Mutating a minibinder against phosphohistidine phosphatase SixA

The target was the phosphohistidine phosphatase SixA from Enterobacterales.

Target sequence: MQVFIMRHGEAALEAASDSIRPLTTRGHDESVCMASWLQTQSCKIEKVLVSPYLRAQQTLAAVREGLALPENVEVMPELTPGGDPAMVGCYLEALAKTGVGSVLVISHLPLVGYLVSELCPEEAPPMFATSAIAGVSFDISTERGVFDWQVGPAQVLAKV

Starting binder: GLREKRLEEFLNFIRYFFKAEGLSESEYERFKRIYGDAIEEYEKKGRDFEFLYDFVIEAYEKGFKNMTDAQLIDLFLEYRKEKFKSSEFYKEA

Computed backbone of the complex, before any changes:
Amino acid sequence: MQVFIMRHGEAALEAASDSIRPLTTRGHDESVCMASWLQTQSCKIEKVLVSPYLRAQQTLAAVREGLALPENVEVMPELTPGGDPAMVGCYLEALAKTGVGSVLVISHLPLVGYLVSELCPEEAPPMFATSAIAGVSFDISTERGVFDWQVGPAQVLAKV
Amino acid sequence: GLREKRLEEFLNFIRYFFKAEGLSESEYERFKRIYGDAIEEYEKKGRDFEFLYDFVIEAYEKGFKNMTDAQLIDLFLEYRKEKFKSSEFYKEA
């Protein structure tokens, strides 16, 4: 199973509460850019897991502008900043066992970094810029992932 | 509590990042010393640490280990000022 782990785009510094901090214009535009880049990688997303926080929901909407995504979208409370990466890892394993071939996960720091380590036991948690995406190949037979790549807006936008 | 958990998660993550990028334990302790007031303010006011995560990336890319303490303080103040000026949220048309 291919797992694409994405940190939400740049969000406003303040709002009435943390869960409703919206994307900035830059955060939206960078997320669309990452989606267009991901489109070139010969991948097909079969399921989306997304945090209920507004900035993650808006990141999903921005990704849909540059990449075809399935209607199979699940809003997961476990993807919020206080969520448990082990619970998310267990759920991803269960999805793999049901035959899901690829999943896009949209979440927050530090969870996105710890999720890479959860799936890939030899990996220290990598840092994520906003809108950055990590690619993980999860092998159901070994129940282990390989951390294949990570790309952020700085890398994508530097390709002129 | 939740605030202490989020602070511990932040500090542990930054330590992993420093180690992965070849920065020493003394550079991690230097980071905590220079930015201790900002970290404390975010913890006490229950602010989200995402801004500080983003600043750590900026400081690393600017050459954290090659800058003086005064330059690092100025870098943080300039970064914060720029982010407040450019903080415009996306609006659906």

All structures and binding effects described here were computed rather than measured, so experiments might show something different.

Round 1. The starting binder, the first parent, received Arg6 to Asn, Glu88 to Ser and Phe89 to Gln. Arg6 had grazed target Tyr53, Pro81 and Gly82, Glu88 had shared a backbone hydrogen bond with target Thr25, and Phe89 had rested on target Pro22. Predicted binding worsened, and the parent was kept. Gln89 made a backbone hydrogen bond to Thr25, but Asn6 and Ser88 found no lasting partners. The lost contacts may have mattered, though no single mutation could be blamed.

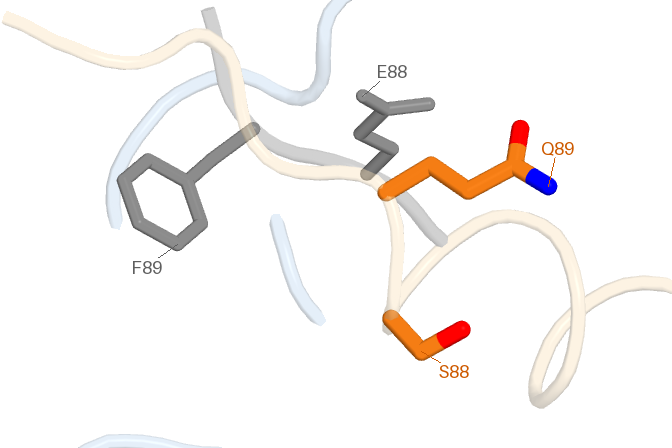
Phe89 to Gln and Glu88 to Ser, with the parent laid onto the new pose, old side chains gray and new ones orange; target residues, blue in close-ups, are too distant to appear. Dashes in these pictures mark polar contacts in a single prediction; only those that persist from model to model count as bonds in the text.

Round 2. Arg47, a binder loop residue that brushed target Glu14, was changed to Lys. The modelled hold on the target was neither tighter nor looser, so the parent stayed. Lys47 made no steady contact, suggesting that the touch on Glu14 was worth little.

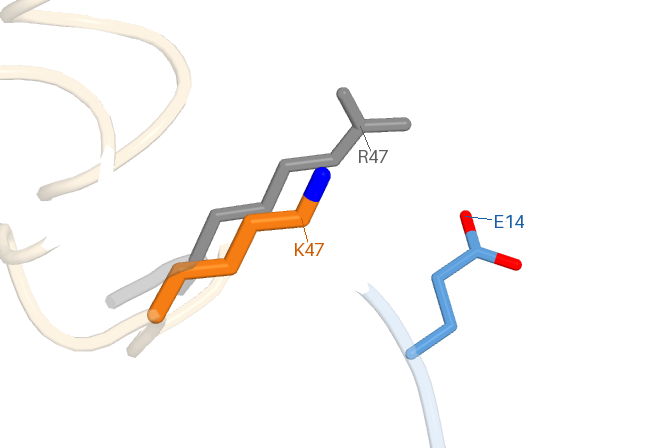
Arg47 to Lys, with target Glu14.

Round 3. Asp54 to Asn altered a residue in the binder's third helix that formed a salt bridge with target Arg7. This binder was predicted to underperform the parent by far and was discarded. It could not be placed reliably on the target. Asn is about the size of Asp but neutral, so the charge was probably what counted.

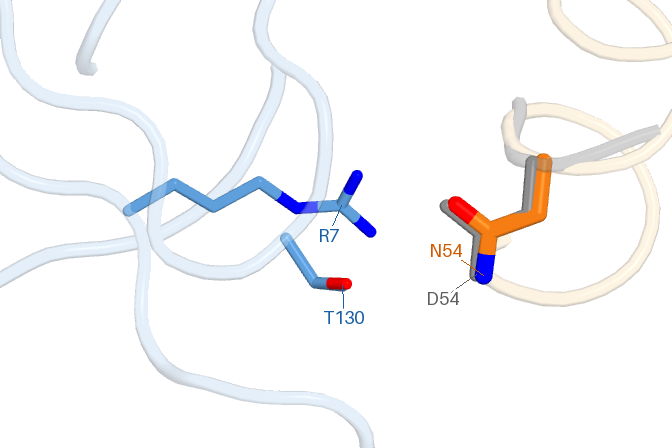
Asp54 to Asn, laid onto the parent's pose, with target Arg7 and Thr130.

Round 4. In the same helix, Glu50 was changed to His. The glutamate had formed salt bridges with target Arg7, Arg21 and Arg55, and had both packed against and hydrogen-bonded to target His8. Computed binding worsened greatly, and Glu50 was retained. No dependable pose emerged. A largely neutral ring was likely a poor substitute for a carboxylate in so basic a pocket.

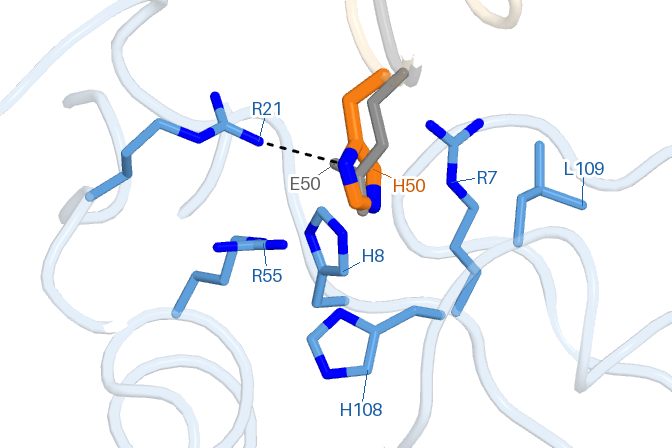
Glu50 to His, with target Arg7, His8, Arg21, Arg55, His108 and Leu109.

Round 5. Glu50 to Thr put a small polar residue in place of the binder's link to those arginines and His8. The predicted hold became far looser, and the parent stood. The binding pose was again uncertain. Threonine can form hydrogen bonds, but presumably could not offset the pocket's positive charge.

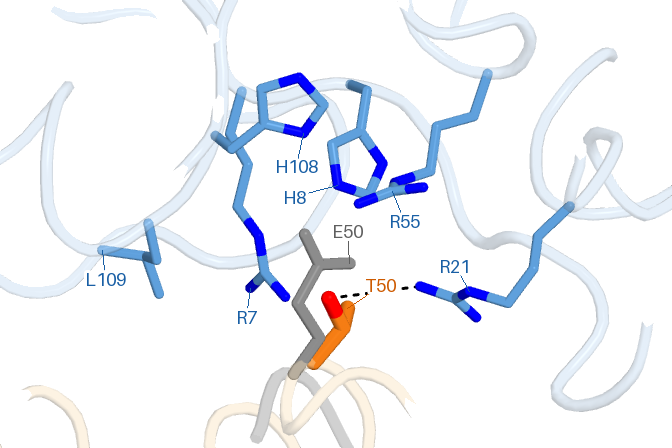
Glu50 to Thr, with target Arg7, His8, Arg21, Arg55, His108 and Leu109.

Round 6. Binder Arg47, with its light touch on target Glu14, was changed to Gln. The variant roughly matched the parent in predicted binding and was not adopted. Gln47 had no stable partner, while binder Phe89 gained packing on target Ala12 and binder Tyr90 a hydrogen bond to target His28. A positive charge at position 47 appeared dispensable.

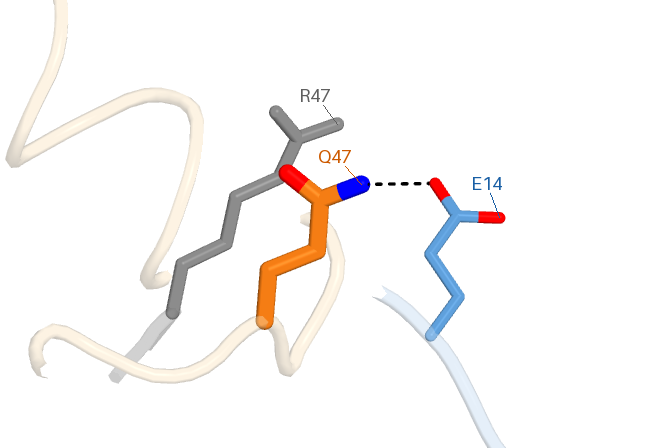
Arg47 to Gln, with target Glu14.

Round 7. The binder received Tyr53 to Phe in its third helix, with Phe84 to His and Glu88 to Gln in its fourth. Tyr53 had lain against target Leu109, Pro110 and Met127, Phe84 against target Leu13, and Glu88 had bonded backbone to backbone with target Thr25. Modelled binding worsened sharply, and the set was dropped. There was no trustworthy pose to inspect. Weaker hydrophobic packing at Leu13 or the missing tyrosine hydroxyl could have contributed, but the effects were inseparable.

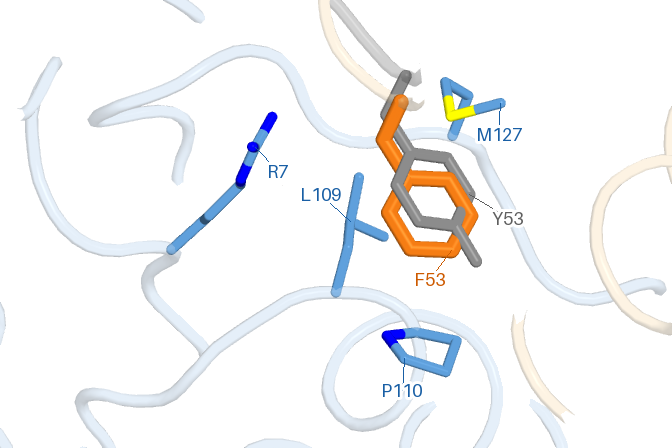
Binder Tyr53 to Phe, with target Arg7, Leu109, Pro110 and Met127.

Round 8. The binder mutations were Asp48 to Gln, Tyr53 to Asn and Ile57 to Leu. Asp48, in a loop, had formed a salt bridge with target Arg21 while sitting against the like-charged target Asp18. Tyr53 had covered target Leu109, Pro110 and Met127, and Ile57 had touched target Met127 and Ala129. The computed hold was far looser, leaving the parent in place. The new contacts could not be determined. Taking an aromatic ring off a hydrophobic patch was one plausible cause among several.

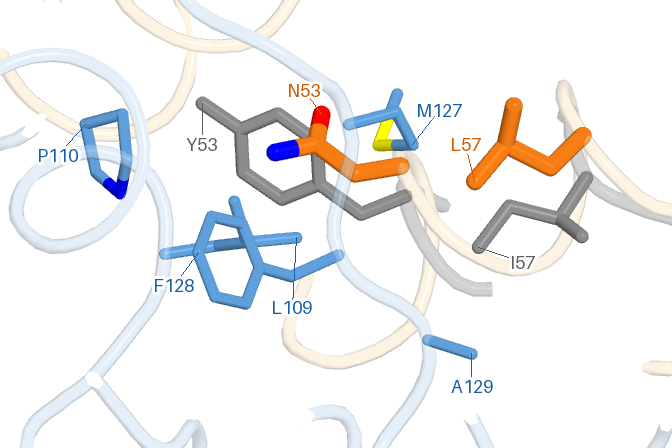
Ile57 to Leu and Tyr53 to Asn, laid onto the parent's pose, with target Leu109, Pro110, Met127, Phe128 and Ala129.

Round 9. Near the binder's C terminus, Tyr90 was changed to Ala. It had packed against target Leu23 and His28 and shared a backbone hydrogen bond with Leu23. The variant was predicted to be about level with the parent, which was kept. Ala90 lost steady contact, but binder Ser87 now packed against target Leu13, and binder Lys91 formed a salt bridge with target Glu14. These gains may have compensated, or the tyrosine may have contributed little.

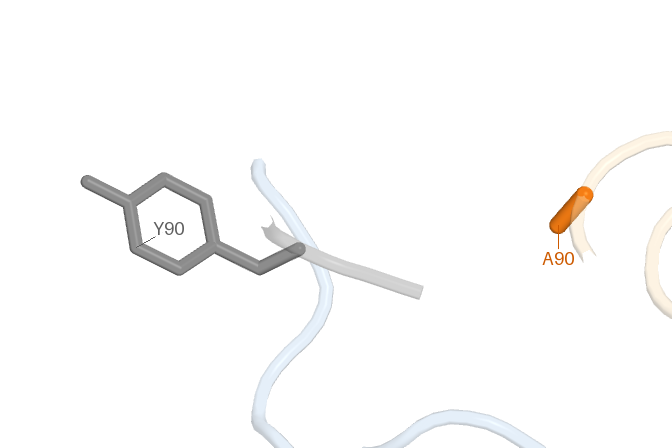
Tyr90 to Ala, with the parent laid onto the new pose and no target residue near enough to draw.

Round 10. Glu50 to Asp shortened the binder side chain that engaged target Arg7, His8, Arg21 and Arg55. Predicted binding improved greatly, and this variant became the parent. Asp50 kept the salt bridges and the hydrogen bond to His8 but no longer packed against that histidine, and binder Phe89 gained contact with target Ala12. Such similar contacts did not explain so large a gain. Unlike His or Thr, Asp preserved the charge, and its shorter chain perhaps fitted with less strain or lost less freedom on binding.

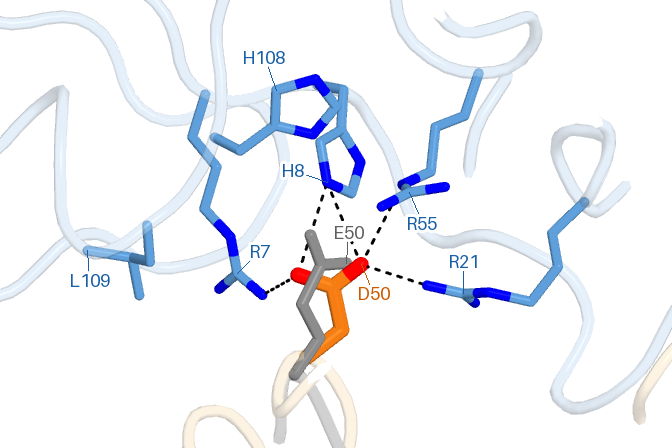
Glu50 to Asp, with target Arg7, His8, Arg21, Arg55, His108 and Leu109.

Round 11. The new parent received Tyr16 to Phe, Phe51 to Trp and Tyr90 to Ala. Tyr16, in the first helix, had leaned on target Tyr114 and Pro125, and Phe51 on target Leu13, while Tyr90 had contacted target His28 and the Leu23 backbone. The modelled hold loosened, and the mutations were set aside. Phe16 and Trp51 kept the same partners, and binder Asp50 gained a backbone hydrogen bond to target Arg7. However, Ala90 disengaged, and binder Glu88 and Phe89 lost target Thr25 and Ala12, respectively. Since Ala90 alone had been tolerated in the earlier parent, the aromatic swaps or the combination may have been responsible.

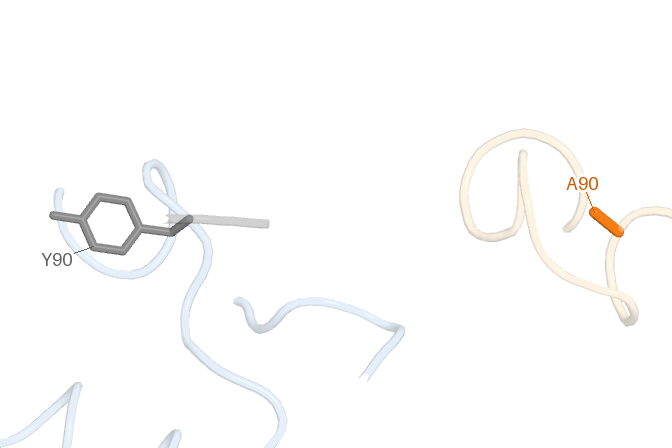
Tyr90 to Ala, with the parent overlaid on the new pose and no target residue within drawing range.

Round 12. Phe17 to Val, Asp50 to Trp and Phe89 to Ser were made together in the binder. On the target, Phe17 had touched Met127, Asp50 had occupied the arginine pocket, and Phe89 had met Ala12 and Pro22. The variant fell far short of the parent in the prediction and was rejected. It had no reliable placement. A bulky, uncharged ring likely suited the pocket poorly, although losing the phenylalanines could also have hurt.

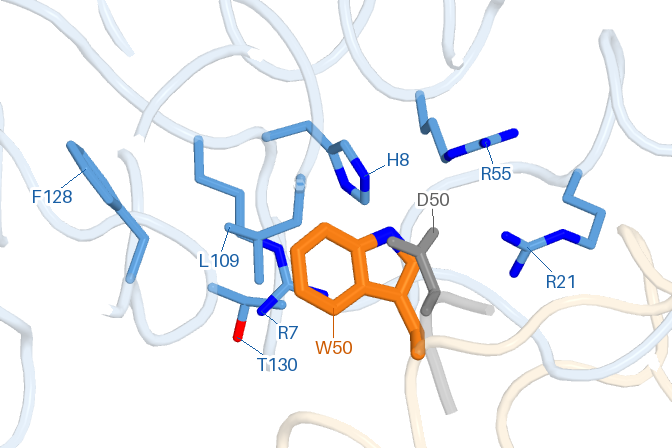
Asp50 to Trp, laid onto the parent's pose, with target Arg7, His8, Arg21, Arg55, Leu109, Phe128 and Thr130.

Round 13. The binder received Phe17 to Val, Asp50 to Asn and Tyr53 to Leu. Both rings had contacted target Met127, Tyr53 also reaching target Leu109 and Pro110, while Asp50 had engaged the target's arginines and His8. Computed binding worsened severely, and the parent remained. The pose was unresolved. Neutralizing position 50 was again a likely factor, but reduced aromatic packing could not be excluded.

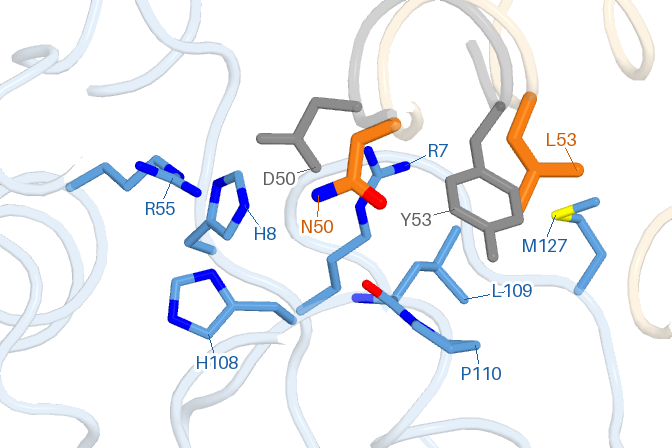
Asp50 to Asn and Tyr53 to Leu, laid onto the parent's pose, with target Arg7, His8, Arg55, His108, Leu109, Pro110 and Met127.

Round 14. The binder mutations were Tyr16 to Lys, Asp48 to Ser and Lys83 to Arg. Tyr16 had rested on target Tyr114 and Pro125, and Asp48 had paired with target Arg21 and Arg55 close to target Asp18. Lys83, in the fourth helix, had formed a salt bridge with target Glu10 and touched target Leu13, near the like-charged target Arg26. The predicted hold tightened, and all three mutations passed into a new parent. Lys16 preserved the packing, and Ser48 hydrogen-bonded to Arg21. Arg83 kept Glu10 and Leu13 as partners, adding packing on Glu10 and a hydrogen bond to the backbone of target Ala11. Less charge repulsion and arginine's extra bonding capacity may both have helped, but no mutation was tested alone.

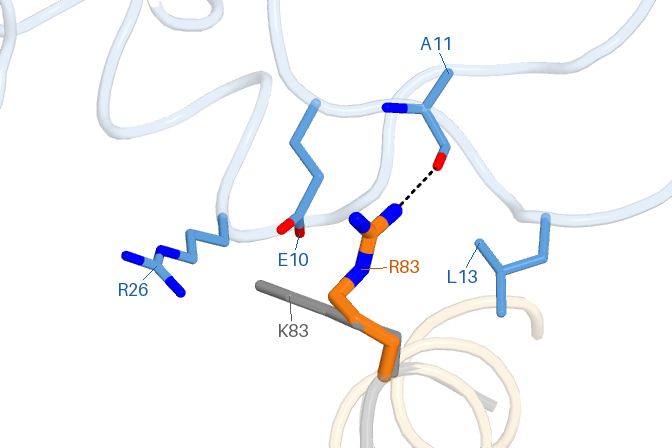
Lys83 to Arg, with target Glu10, Ala11, Leu13 and Arg26.

Round 15. Arg6 to Tyr changed a residue in the binder's first helix that skimmed target Pro81 and Gly82. This binder was predicted to underperform the parent, so Arg6 stayed. Tyr6 only grazed Gly82, and binder Glu9 gained packing on target Pro110. These small shifts offered no clear explanation.

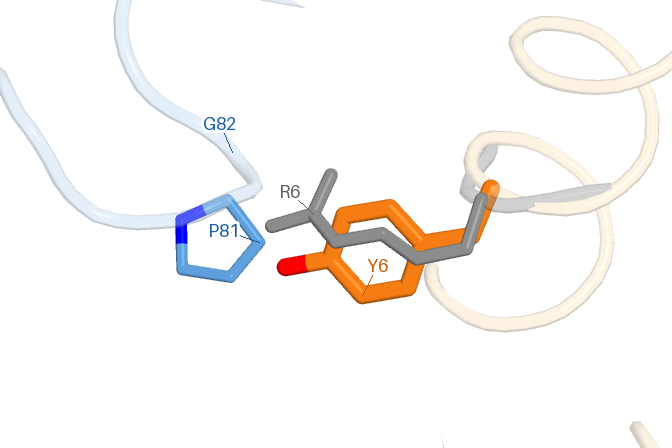
Arg6 to Tyr, with target Pro81 and Gly82.

Round 16. In the binder's third helix, Phe51, which lay against target Leu13, was changed to Asn. Modelled binding worsened greatly, and the parent was retained. Asn51 still touched Leu13, but binder Arg83 lost its packing on target Glu10 and its hydrogen bond to target Ala11. A small polar amide probably covered the leucine less well and may have unsettled Arg83.

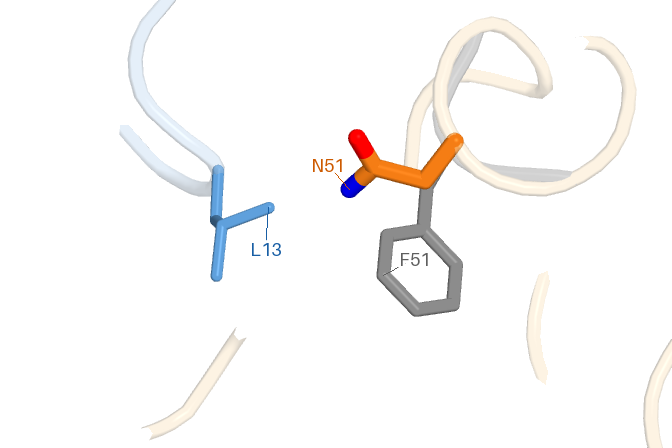
Phe51 to Asn, with target Leu13.

Round 17. Binder Tyr53, then resting on target Leu109 and Pro110, was changed to Glu. The computed hold was far looser, and the mutation was discarded. No credible pose was found. Despite the basic pocket nearby, this position faced a nonpolar surface, where burying a charge was likely costly.

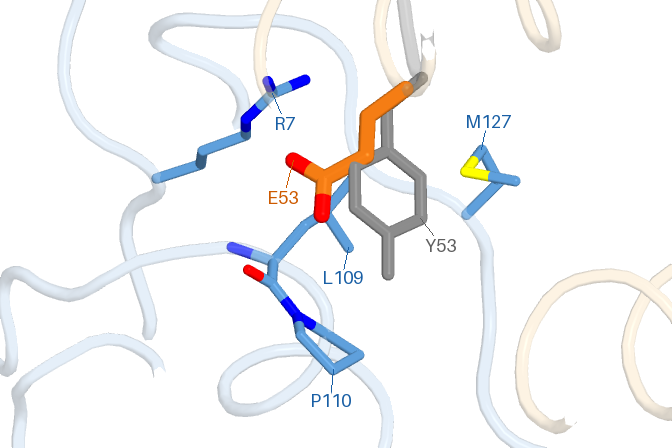
Binder Tyr53 to Glu, with target Arg7, Leu109, Pro110 and Met127.

The best design overall came from round 14 and carried Tyr16 to Lys, Asp48 to Ser, Glu50 to Asp and Lys83 to Arg. It was predicted to bind far better than the starting binder, with a confidently modelled interface.

Final binder: GLREKRLEEFLNFIRKFFKAEGLSESEYERFKRIYGDAIEEYEKKGRSFDFLYDFVIEAYEKGFKNMTDAQLIDLFLEYRKERFKSSEFYKEA

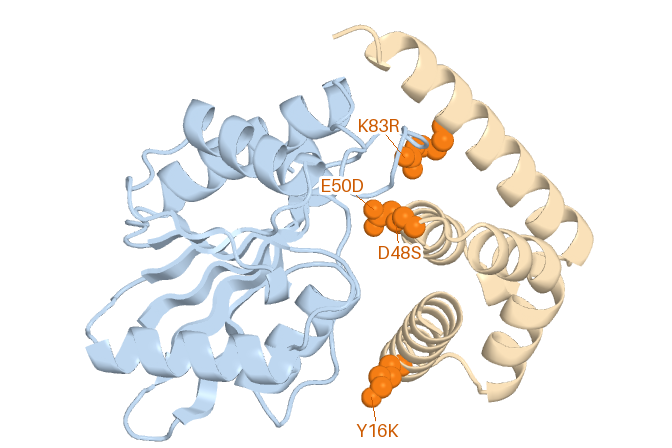
The final complex, with the target pale blue, the binder pale orange and side chains that differ from the start as orange spheres.

The predictions favored a binder that brought carboxylates to SixA's basic pocket: Asp in preference to Glu at position 50, facing target Arg7, His8, Arg21 and Arg55, and Asp at 54, facing Arg7. Beside these they favored aromatic packing, with binder Phe51 on target Leu13 and binder Tyr53 on target Leu109 and Pro110. Binder Phe13, Phe17 and Ile57 covered the patch around target Met127, and binder Phe84 also met Leu13, though none was tested individually. Binder Lys16, Ser48 and Arg83 were favored as a set, while positions 47 and 90 tolerated the single mutations tried. The predictions argued most strongly against removing the charge at 50 or 54 and against replacing the rings at 51 or 53 with small polar or acidic side chains.